The chemical problem posed by this helix-turn-helix protein from Paraburkholderia megapolitana was one of mixed character. Its helices presented aromatic and aliphatic side chains among charged ones, beside a loop offering amides and backbone groups. A binder, here a nanobody, had to cover the greasy surface while accommodating the polar groups around it.

Target sequence: MSYQELISKALKGRSVNSVAKILGIPQPSLDRYVKGTQIPNYDVAFRMAEEAGVPPGEAFKMLADEAKRRKEEGQKPSFSRCSK

Starting nanobody: QVQLVESGGGLVQAGGSLRLSCAVSGRTFNIDMVGWFRQAPGKEREFVAGIKWGRGRTYVADSAKGRFTISRDNAKNSVYLQMDSLKPEDTALYYCAALTLVLNPRTGELDIEAYWGQGTQVTVSS

This is the structural model for those sequences.
């Protein structure tokens, strides 16, 4: 399962605002997770997995896989990643 | 940045017990989560159990509930998987993994990094 598939299954077509309330997190945080500008910590990712009806280990595996993907992507030159 | 070394695997009779250890070293203050995965021949790697580094909350896969216990020794920076009532189906290569939170200096955002150990073999004979 991909990070984006987990997010999509956790949202179930509902608004970010409503799902953020269900997950117990600030709406701006969930918005960043949906946009992919930030990866949630495991606590949040586990709650997303529960909401998505996904086995508890999928969140861990998804985060590990996504972290690997982003590290490989970040090893390529990217002008947009030079801000700080 | 973080290194993980598993130990404690071996051959055990069905119904027996084993305790796996994962020694964690390096920059451990950034760790979010440590967990155990396993991979049997011809199968995908699957989650077994995990523990939050700070508060110690644990997560256990349904296949392991009631039989396996994950714990942490803060003084030794080690994570343990106590495996009881072992079954032949538990035969697999067991991996320790860590998720870390890392500030990306180029974006100012928190990223997740993952580290894996080499694995330790558990074989349960009937």
């Amino acid at each position: 399962m991909s990070y984006q598939e987990l997010i999509s299954k956790a949202l179930k077509g509902r608004s970010v605002n409503s799902v953020a309330k269900i997950l117990g997190i600030p709406q701006p945080s969930l918005d960043r997770y949906v946009k992919g500008t930030q990866i949630p910590n495991y606590d949040v990712a586990f709650r997303m997995a529960e909401e998505a009806g996904v086995p508890p280990g999928e969140a861990f595996k998804m985060l590990a896989d996504e972290a690997k993907r982003r590290k490989e992507e970040g090893q390529k030159p990217s002008f947009s990643r030079c801000s700080k | 940045q973080v290194q993980l070394v598993e130990s404690g695997g071996g051959l055990v009779q069905a119904g027996g017990s084993l305790r796996l250890s994962c020694a964690v070293s390096g920059r451990t203050f950034n760790i979010d989560m440590v967990g155990w995965f396993r991979q049997a021949p011809g199968k995908e790697r699957e989650f077994v159990a995990g523990i939050k580094w700070g508060r110690g909350r644990t997560y256990v896969a349904d296949s392991a509930k009631g039989r396996f216990t994950i714990s942490r020794d803060n003084a030794k920076n080690s994570v343990y998987l106590q495996m009881d009532s072992l079954k032949p189906e538990d035969t697999a290569l067991y991996y320790c993994a860590a998720l870390t939170l890392v500030l990306n200096p180029r974006t100012g955002e928190l990223d997740i990094e993952a580290y894996w150990g080499q694995g330790t073999q558990v074989t349960v004979s009937s």

All structures and changes in binding came from a computational model that assessed predicted interfaces, and none was measured. Numbering runs sequentially along each chain, without an antibody scheme. Substitutions are always in the nanobody, and each mutant was compared with the parent, the best design up to that point.

## L101N+E113D

The CDR3 pair L101N+E113D was predicted to stabilize the complex and became the parent. Whereas Glu113 had only grazed the target's Ala67, the shorter Asp113 formed a salt bridge with the target's Lys71. Asn101, like the leucine before it, merely brushed the target's Asn41. The charge pair was a plausible contributor, but the pose also shifted, bringing the nanobody's Arg45 into a salt bridge with the target's Asp65.

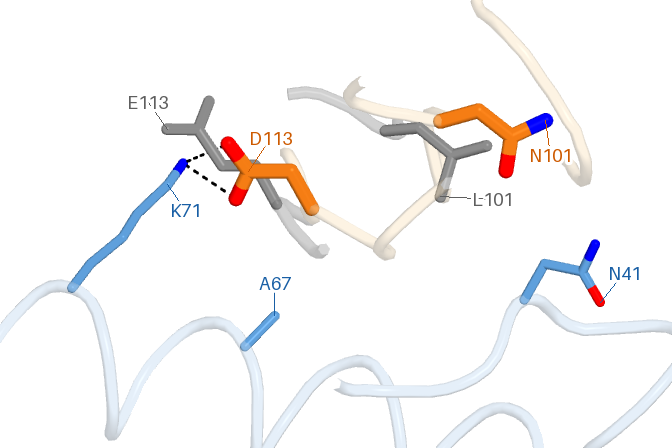
L101N+E113D near the target's Asn41, Ala67 and Lys71, with old side chains gray, new ones orange and target residues blue. Only one of the repeated predictions is pictured each time, with dashes for its possible hydrogen bonds; the text counts only contacts that most of the models share.

## M33P

In CDR1, M33P was expected to hurt binding. Met33 had rested against the target's Tyr42 and Phe60; proline kept Phe60 but exchanged Tyr42 for Phe46. Its rigid ring probably followed this aromatic surface less well than a flexible methionine.

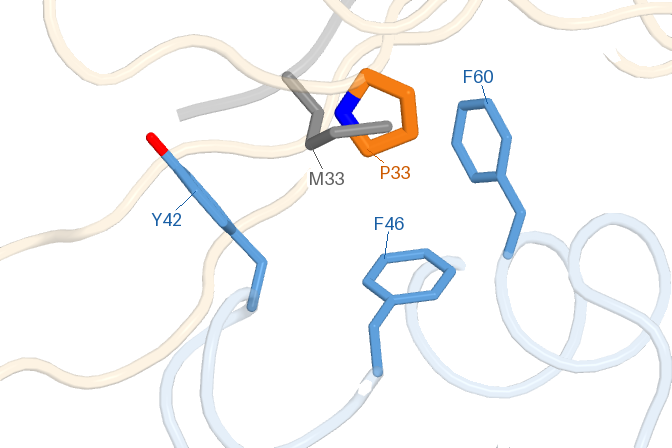
M33P with the target's Tyr42, Phe46 and Phe60.

## N101L+N104D

N101L+N104D was predicted to destabilize the complex greatly. The restored Leu101 stayed at the margin of the target's Asn41, while Asp104 lost asparagine's faint contact with the target's Thr37 and Gln38. The nanobody's Thr107 also lost its hydrogen bond to Gln38, suggesting a disturbed CDR3, though neither substitution could be singled out.

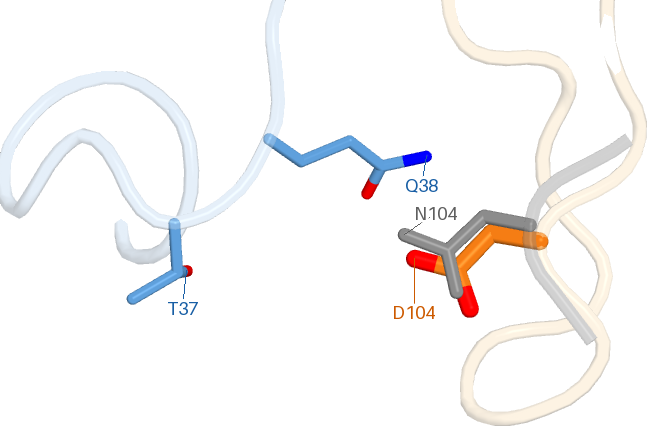
N104D near the target's Thr37 and Gln38.

## L110F+D113N

A large loss of binding was expected from L110F+D113N. Neutral Asn113 could not keep the salt bridge to the target's Lys71, and Phe110 skimmed only Gln38 of the target loop that leucine had bordered. The result was consistent with a need for charge at 113, but the bulkier phenylalanine may have shared the blame.

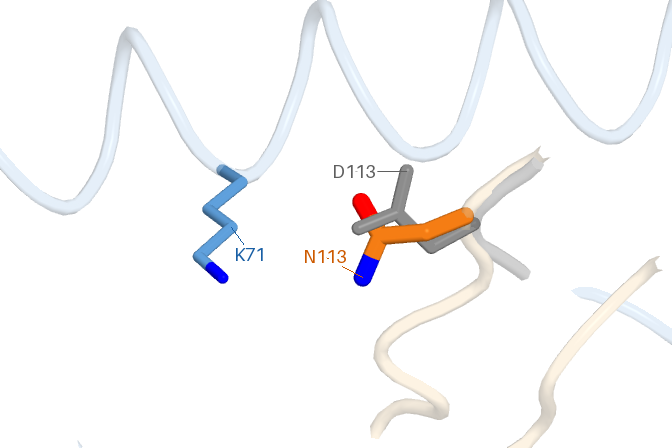
D113N near the target's Lys71, with the parent laid onto the new pose.

## M33A

On its own, M33A was predicted to destabilize the complex severely. Alanine retained the target's Tyr42 but no longer reached Phe60, presumably leaving a gap where methionine had spanned the rings.

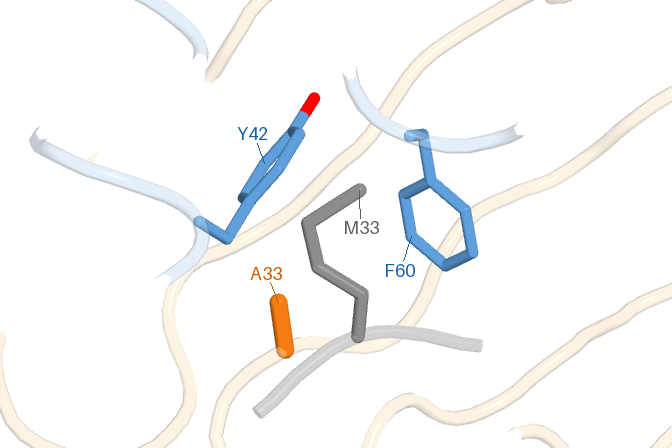
M33A with the target's Tyr42 and Phe60.

## R106Y+A114D

The mutant R106Y+A114D was expected to hurt. Tyr106 gave up arginine's slight contact with the target's Arg32 and Thr37, and Asp114 left the target's Ala64, against which alanine had nestled. The pose shifted, separating the nanobody's Met33 from the target's Phe60. A carboxylate may have been ill suited to that nonpolar spot.

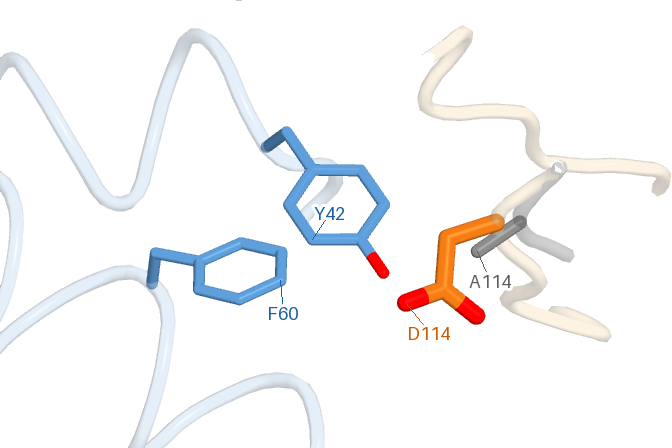
A114D with the target's Tyr42 and Phe60, the parent laid onto the new pose.

## M33L+A114S

For M33L+A114S, the prediction was strong destabilization. No reliable pose emerged, so new contacts could not be read. Branching at 33 may have spoiled the fit to the target's Tyr42 and Phe60, or a hydroxyl at 114 the fit to its Ala64.

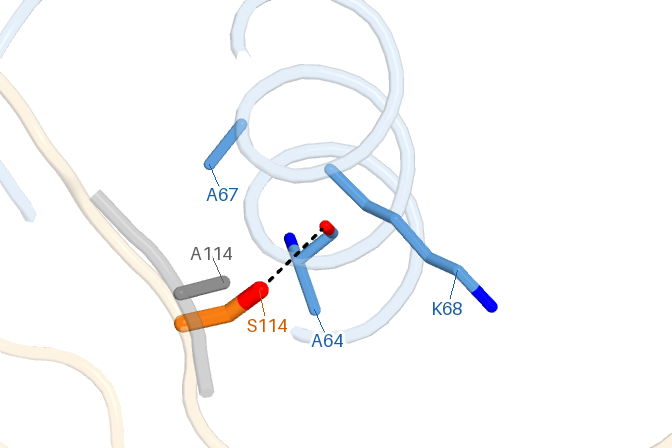
A114S near the target's Ala64, Ala67 and Lys68.

## Y115Q

Y115Q, in CDR3, was expected to hurt the interaction. Tyr115 had only skirted the target's Lys71, and glutamine made no lasting contact. Elsewhere, the nanobody's Thr107 and Glu109 lost hydrogen bonds to the target's Gln38 and Ser29, respectively, so the tyrosine may have supported the loop's conformation.

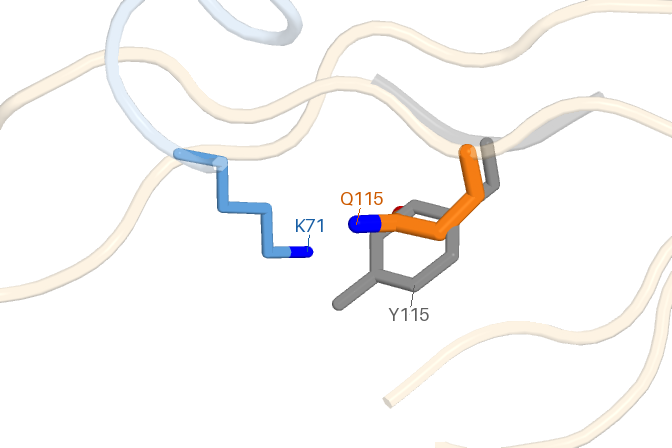
Y115Q near the target's Lys71.

## D111E+I112V

Together, D111E+I112V were predicted to stabilize the complex, and both were carried forward. Glu111 lay along the target's Gln38 and Ile39, without aspartate's hydrogen bonds to them. Ile112 had touched the target's Asn41 and Leu63; Val112 met Ile39, Tyr42 and Leu63 and made a main-chain hydrogen bond with Pro40. The smaller side chain perhaps let the backbones approach, although its effect was not isolated. The nanobody's Leu99 also gained the target's Phe46.

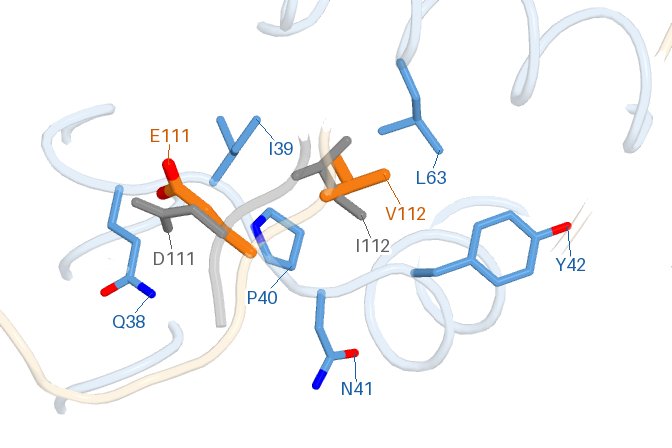
D111E+I112V with the target's Gln38, Ile39, Pro40, Asn41, Tyr42 and Leu63.

## V112L+A114L

V112L+A114L was expected to hurt badly, and the model could not place it with confidence. In the parent, Val112 fitted beside the target's loop, while Ala114 sat against the target's Ala64 and hydrogen-bonded through its backbone to Lys71. Leucine was plausibly too large at one or both sites.

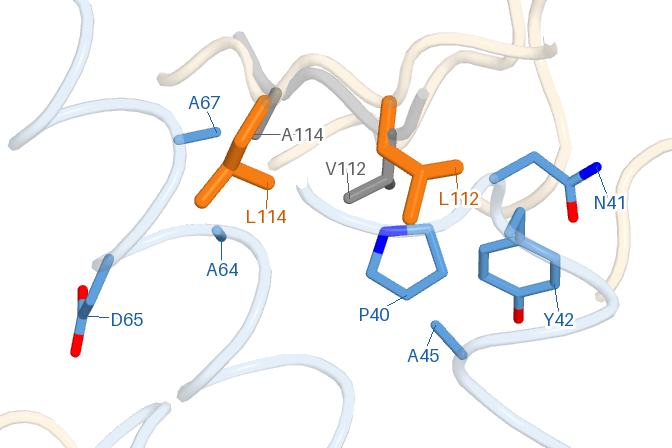
V112L+A114L laid onto the parent's pose, with the target's Pro40, Asn41, Tyr42, Ala45, Ala64, Asp65 and Ala67.

## L99E+N101S

With L99E+N101S, the complex was predicted to be greatly destabilized, and no dependable pose was found. Leu99 had lain among the target's Phe46, Phe60, Leu63 and Ala64, where burying a charge would probably be costly. Asn101 had by now acquired a hydrogen bond to the backbone of the target's Tyr42, which serine might not reach.

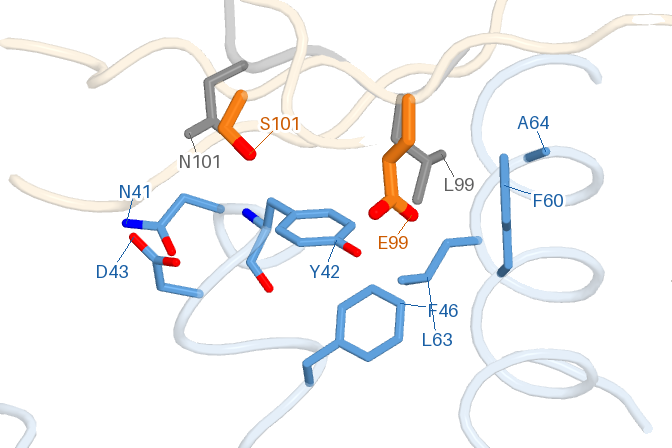
L99E+N101S laid onto the parent's pose, with the target's Asn41, Tyr42, Asp43, Phe46, Phe60, Leu63 and Ala64.

## L110P

The single substitution L110P was expected to hurt considerably. Leu110 had only lightly touched the target's loop from Gln38 to Asn41. Proline pressed against Gln38, but the pose moved and the nanobody's Asn101 lost its bond to the target's Tyr42 backbone. Proline's restricted geometry likely reshaped CDR3.

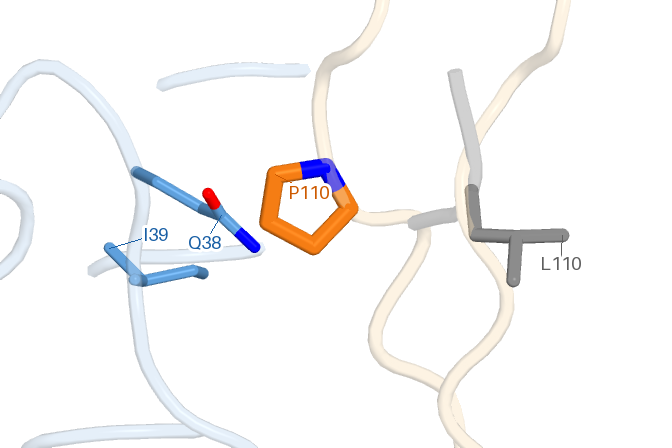
L110P with the target's Gln38 and Ile39, the parent laid onto the new pose.

## Y59H+T107A

Marked destabilization was predicted for Y59H+T107A. In CDR2, Tyr59 had touched the target's Pro56; histidine kept this, added Phe46 and hydrogen-bonded to Tyr42. Ala107, however, lost threonine's packing and hydrogen bond with the target's Gln38. That loss may have outweighed the new contacts, though the histidine could itself have been unfavorable.

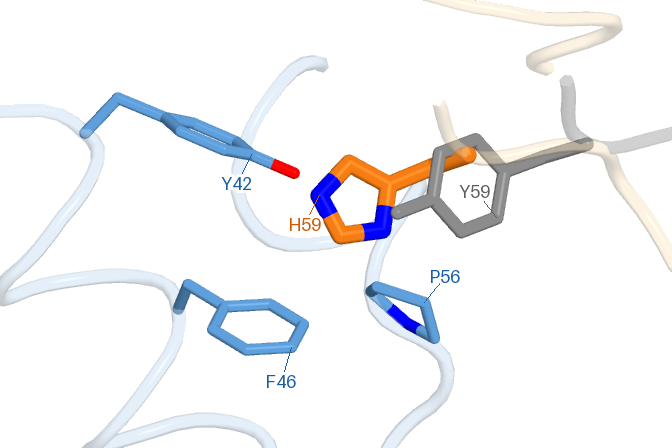
Y59H with the target's Tyr42, Phe46 and Pro56.

## A98W+N101R

The CDR3 mutant A98W+N101R was expected to hurt substantially. Trp98 lost even alanine's marginal contact with the target's Phe60. Arg101 only grazed the target's Asn41, forfeiting asparagine's packing and its hydrogen bond to the Tyr42 backbone. Neither large side chain appeared to find a useful place.

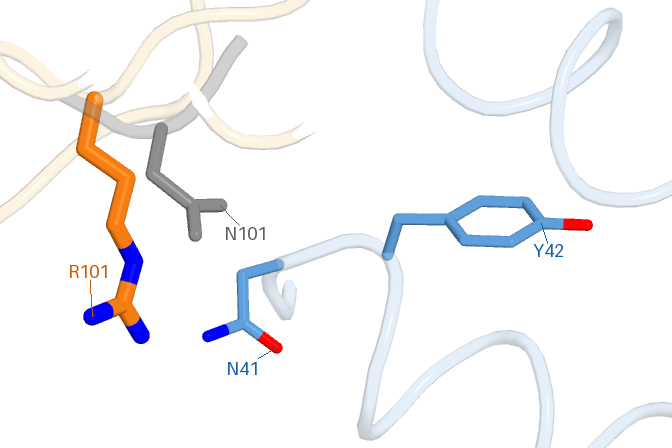
N101R near the target's Asn41 and Tyr42.

## D32Q

In CDR1, D32Q was expected to help, and it became the parent. Asp32 had lain against the target's Tyr42, with its negative charge close to the target's Asp43. Glutamine preserved the aromatic contact and presumably relieved the repulsion, enough to offset some packing lost by the nanobody's Asn101 and Val112.

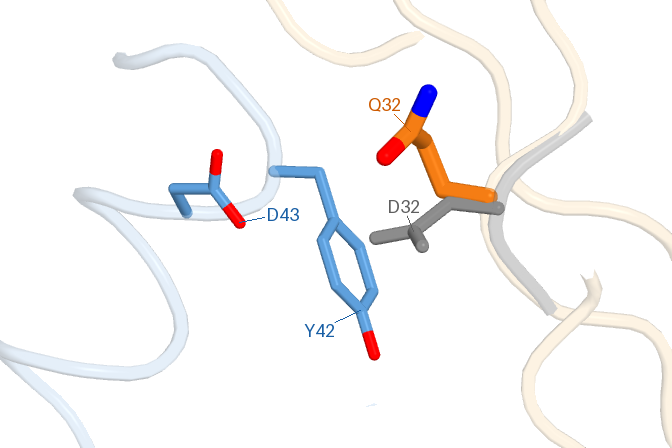
D32Q with the target's Tyr42 and Asp43.

## M33W+E111I

M33W+E111I was predicted to destabilize the complex sharply. Trp33 added the target's Phe46 to methionine's partners, Tyr42 and Phe60, and Ile111 touched the target's Gln38 and Ile39 as glutamate had. Although the nanobody's Asn104 left Gln38, the contacts did not explain so large a penalty.

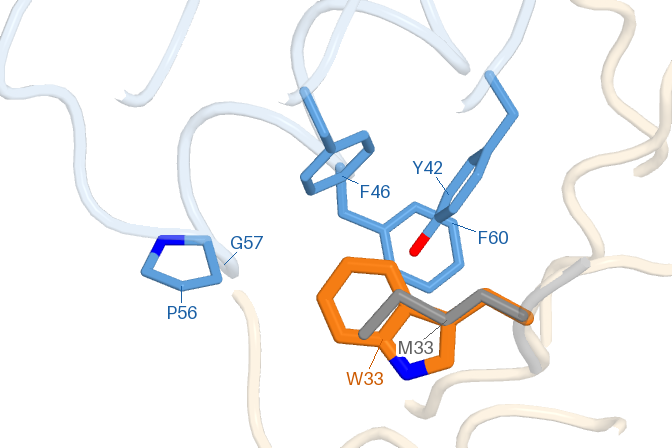
M33W with the target's Tyr42, Phe46, Pro56, Gly57 and Phe60.

## G35E+L110M

Binding was expected to be badly hurt by G35E+L110M. Met110 skimmed the target's loop much as leucine had. In CDR1, Glu35 pressed against the target's Phe60, which glycine had scarcely met. The nanobody's Ala97 lost Phe60, and its Leu99 lost the target's Phe46 and Leu63, suggesting that the charged side chain intruded on the hydrophobic core.

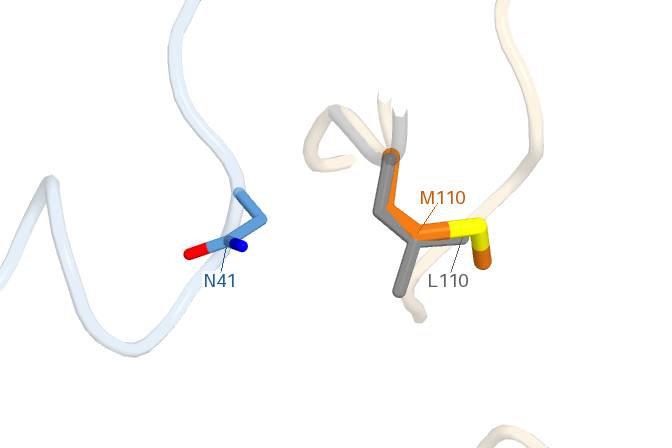
L110M near the target's Asn41.

## What the target asked of a binder

The best design carried D32Q+L101N+D111E+I112V+E113D. Its modelled interface was confident, and it was predicted to form a far more stable complex than the starting nanobody.

Final nanobody: QVQLVESGGGLVQAGGSLRLSCAVSGRTFNIQMVGWFRQAPGKEREFVAGIKWGRGRTYVADSAKGRFTISRDNAKNSVYLQMDSLKPEDTALYYCAALTNVLNPRTGELEVDAYWGQGTQVTVSS

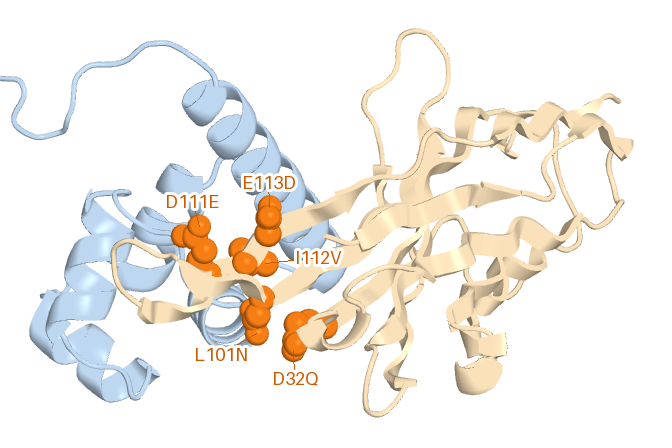
The final complex, with the target pale blue, the nanobody pale orange and side chains that differ from the start as orange spheres.

The predictions favored a closely fitted hydrophobic core around the target's Phe60, supplied by the nanobody's Met33, Phe37, Phe47, Ala97 and Leu99. Flexible methionine fared best at 33, and small residues were retained at 35, 98 and 114, although those positions changed only alongside others.

Along the target's loop, the favored design offered a compact Val112 bonded to the Pro40 backbone, Glu111 beside Gln38 and Ile39, and polar side chains at 101 and 107 for the Tyr42 backbone and Gln38. At the rim, it placed a neutral amide at 32 near the target's Asp43, and carboxylates at 109 and 113 opposite the target's Arg32 and Lys71.

The predictions argued against charge in the core, added bulk at close-fitting positions and proline at 33 or 110. They also favored keeping Leu110 and Tyr115, whose slight contacts with the target understated their apparent importance to CDR3.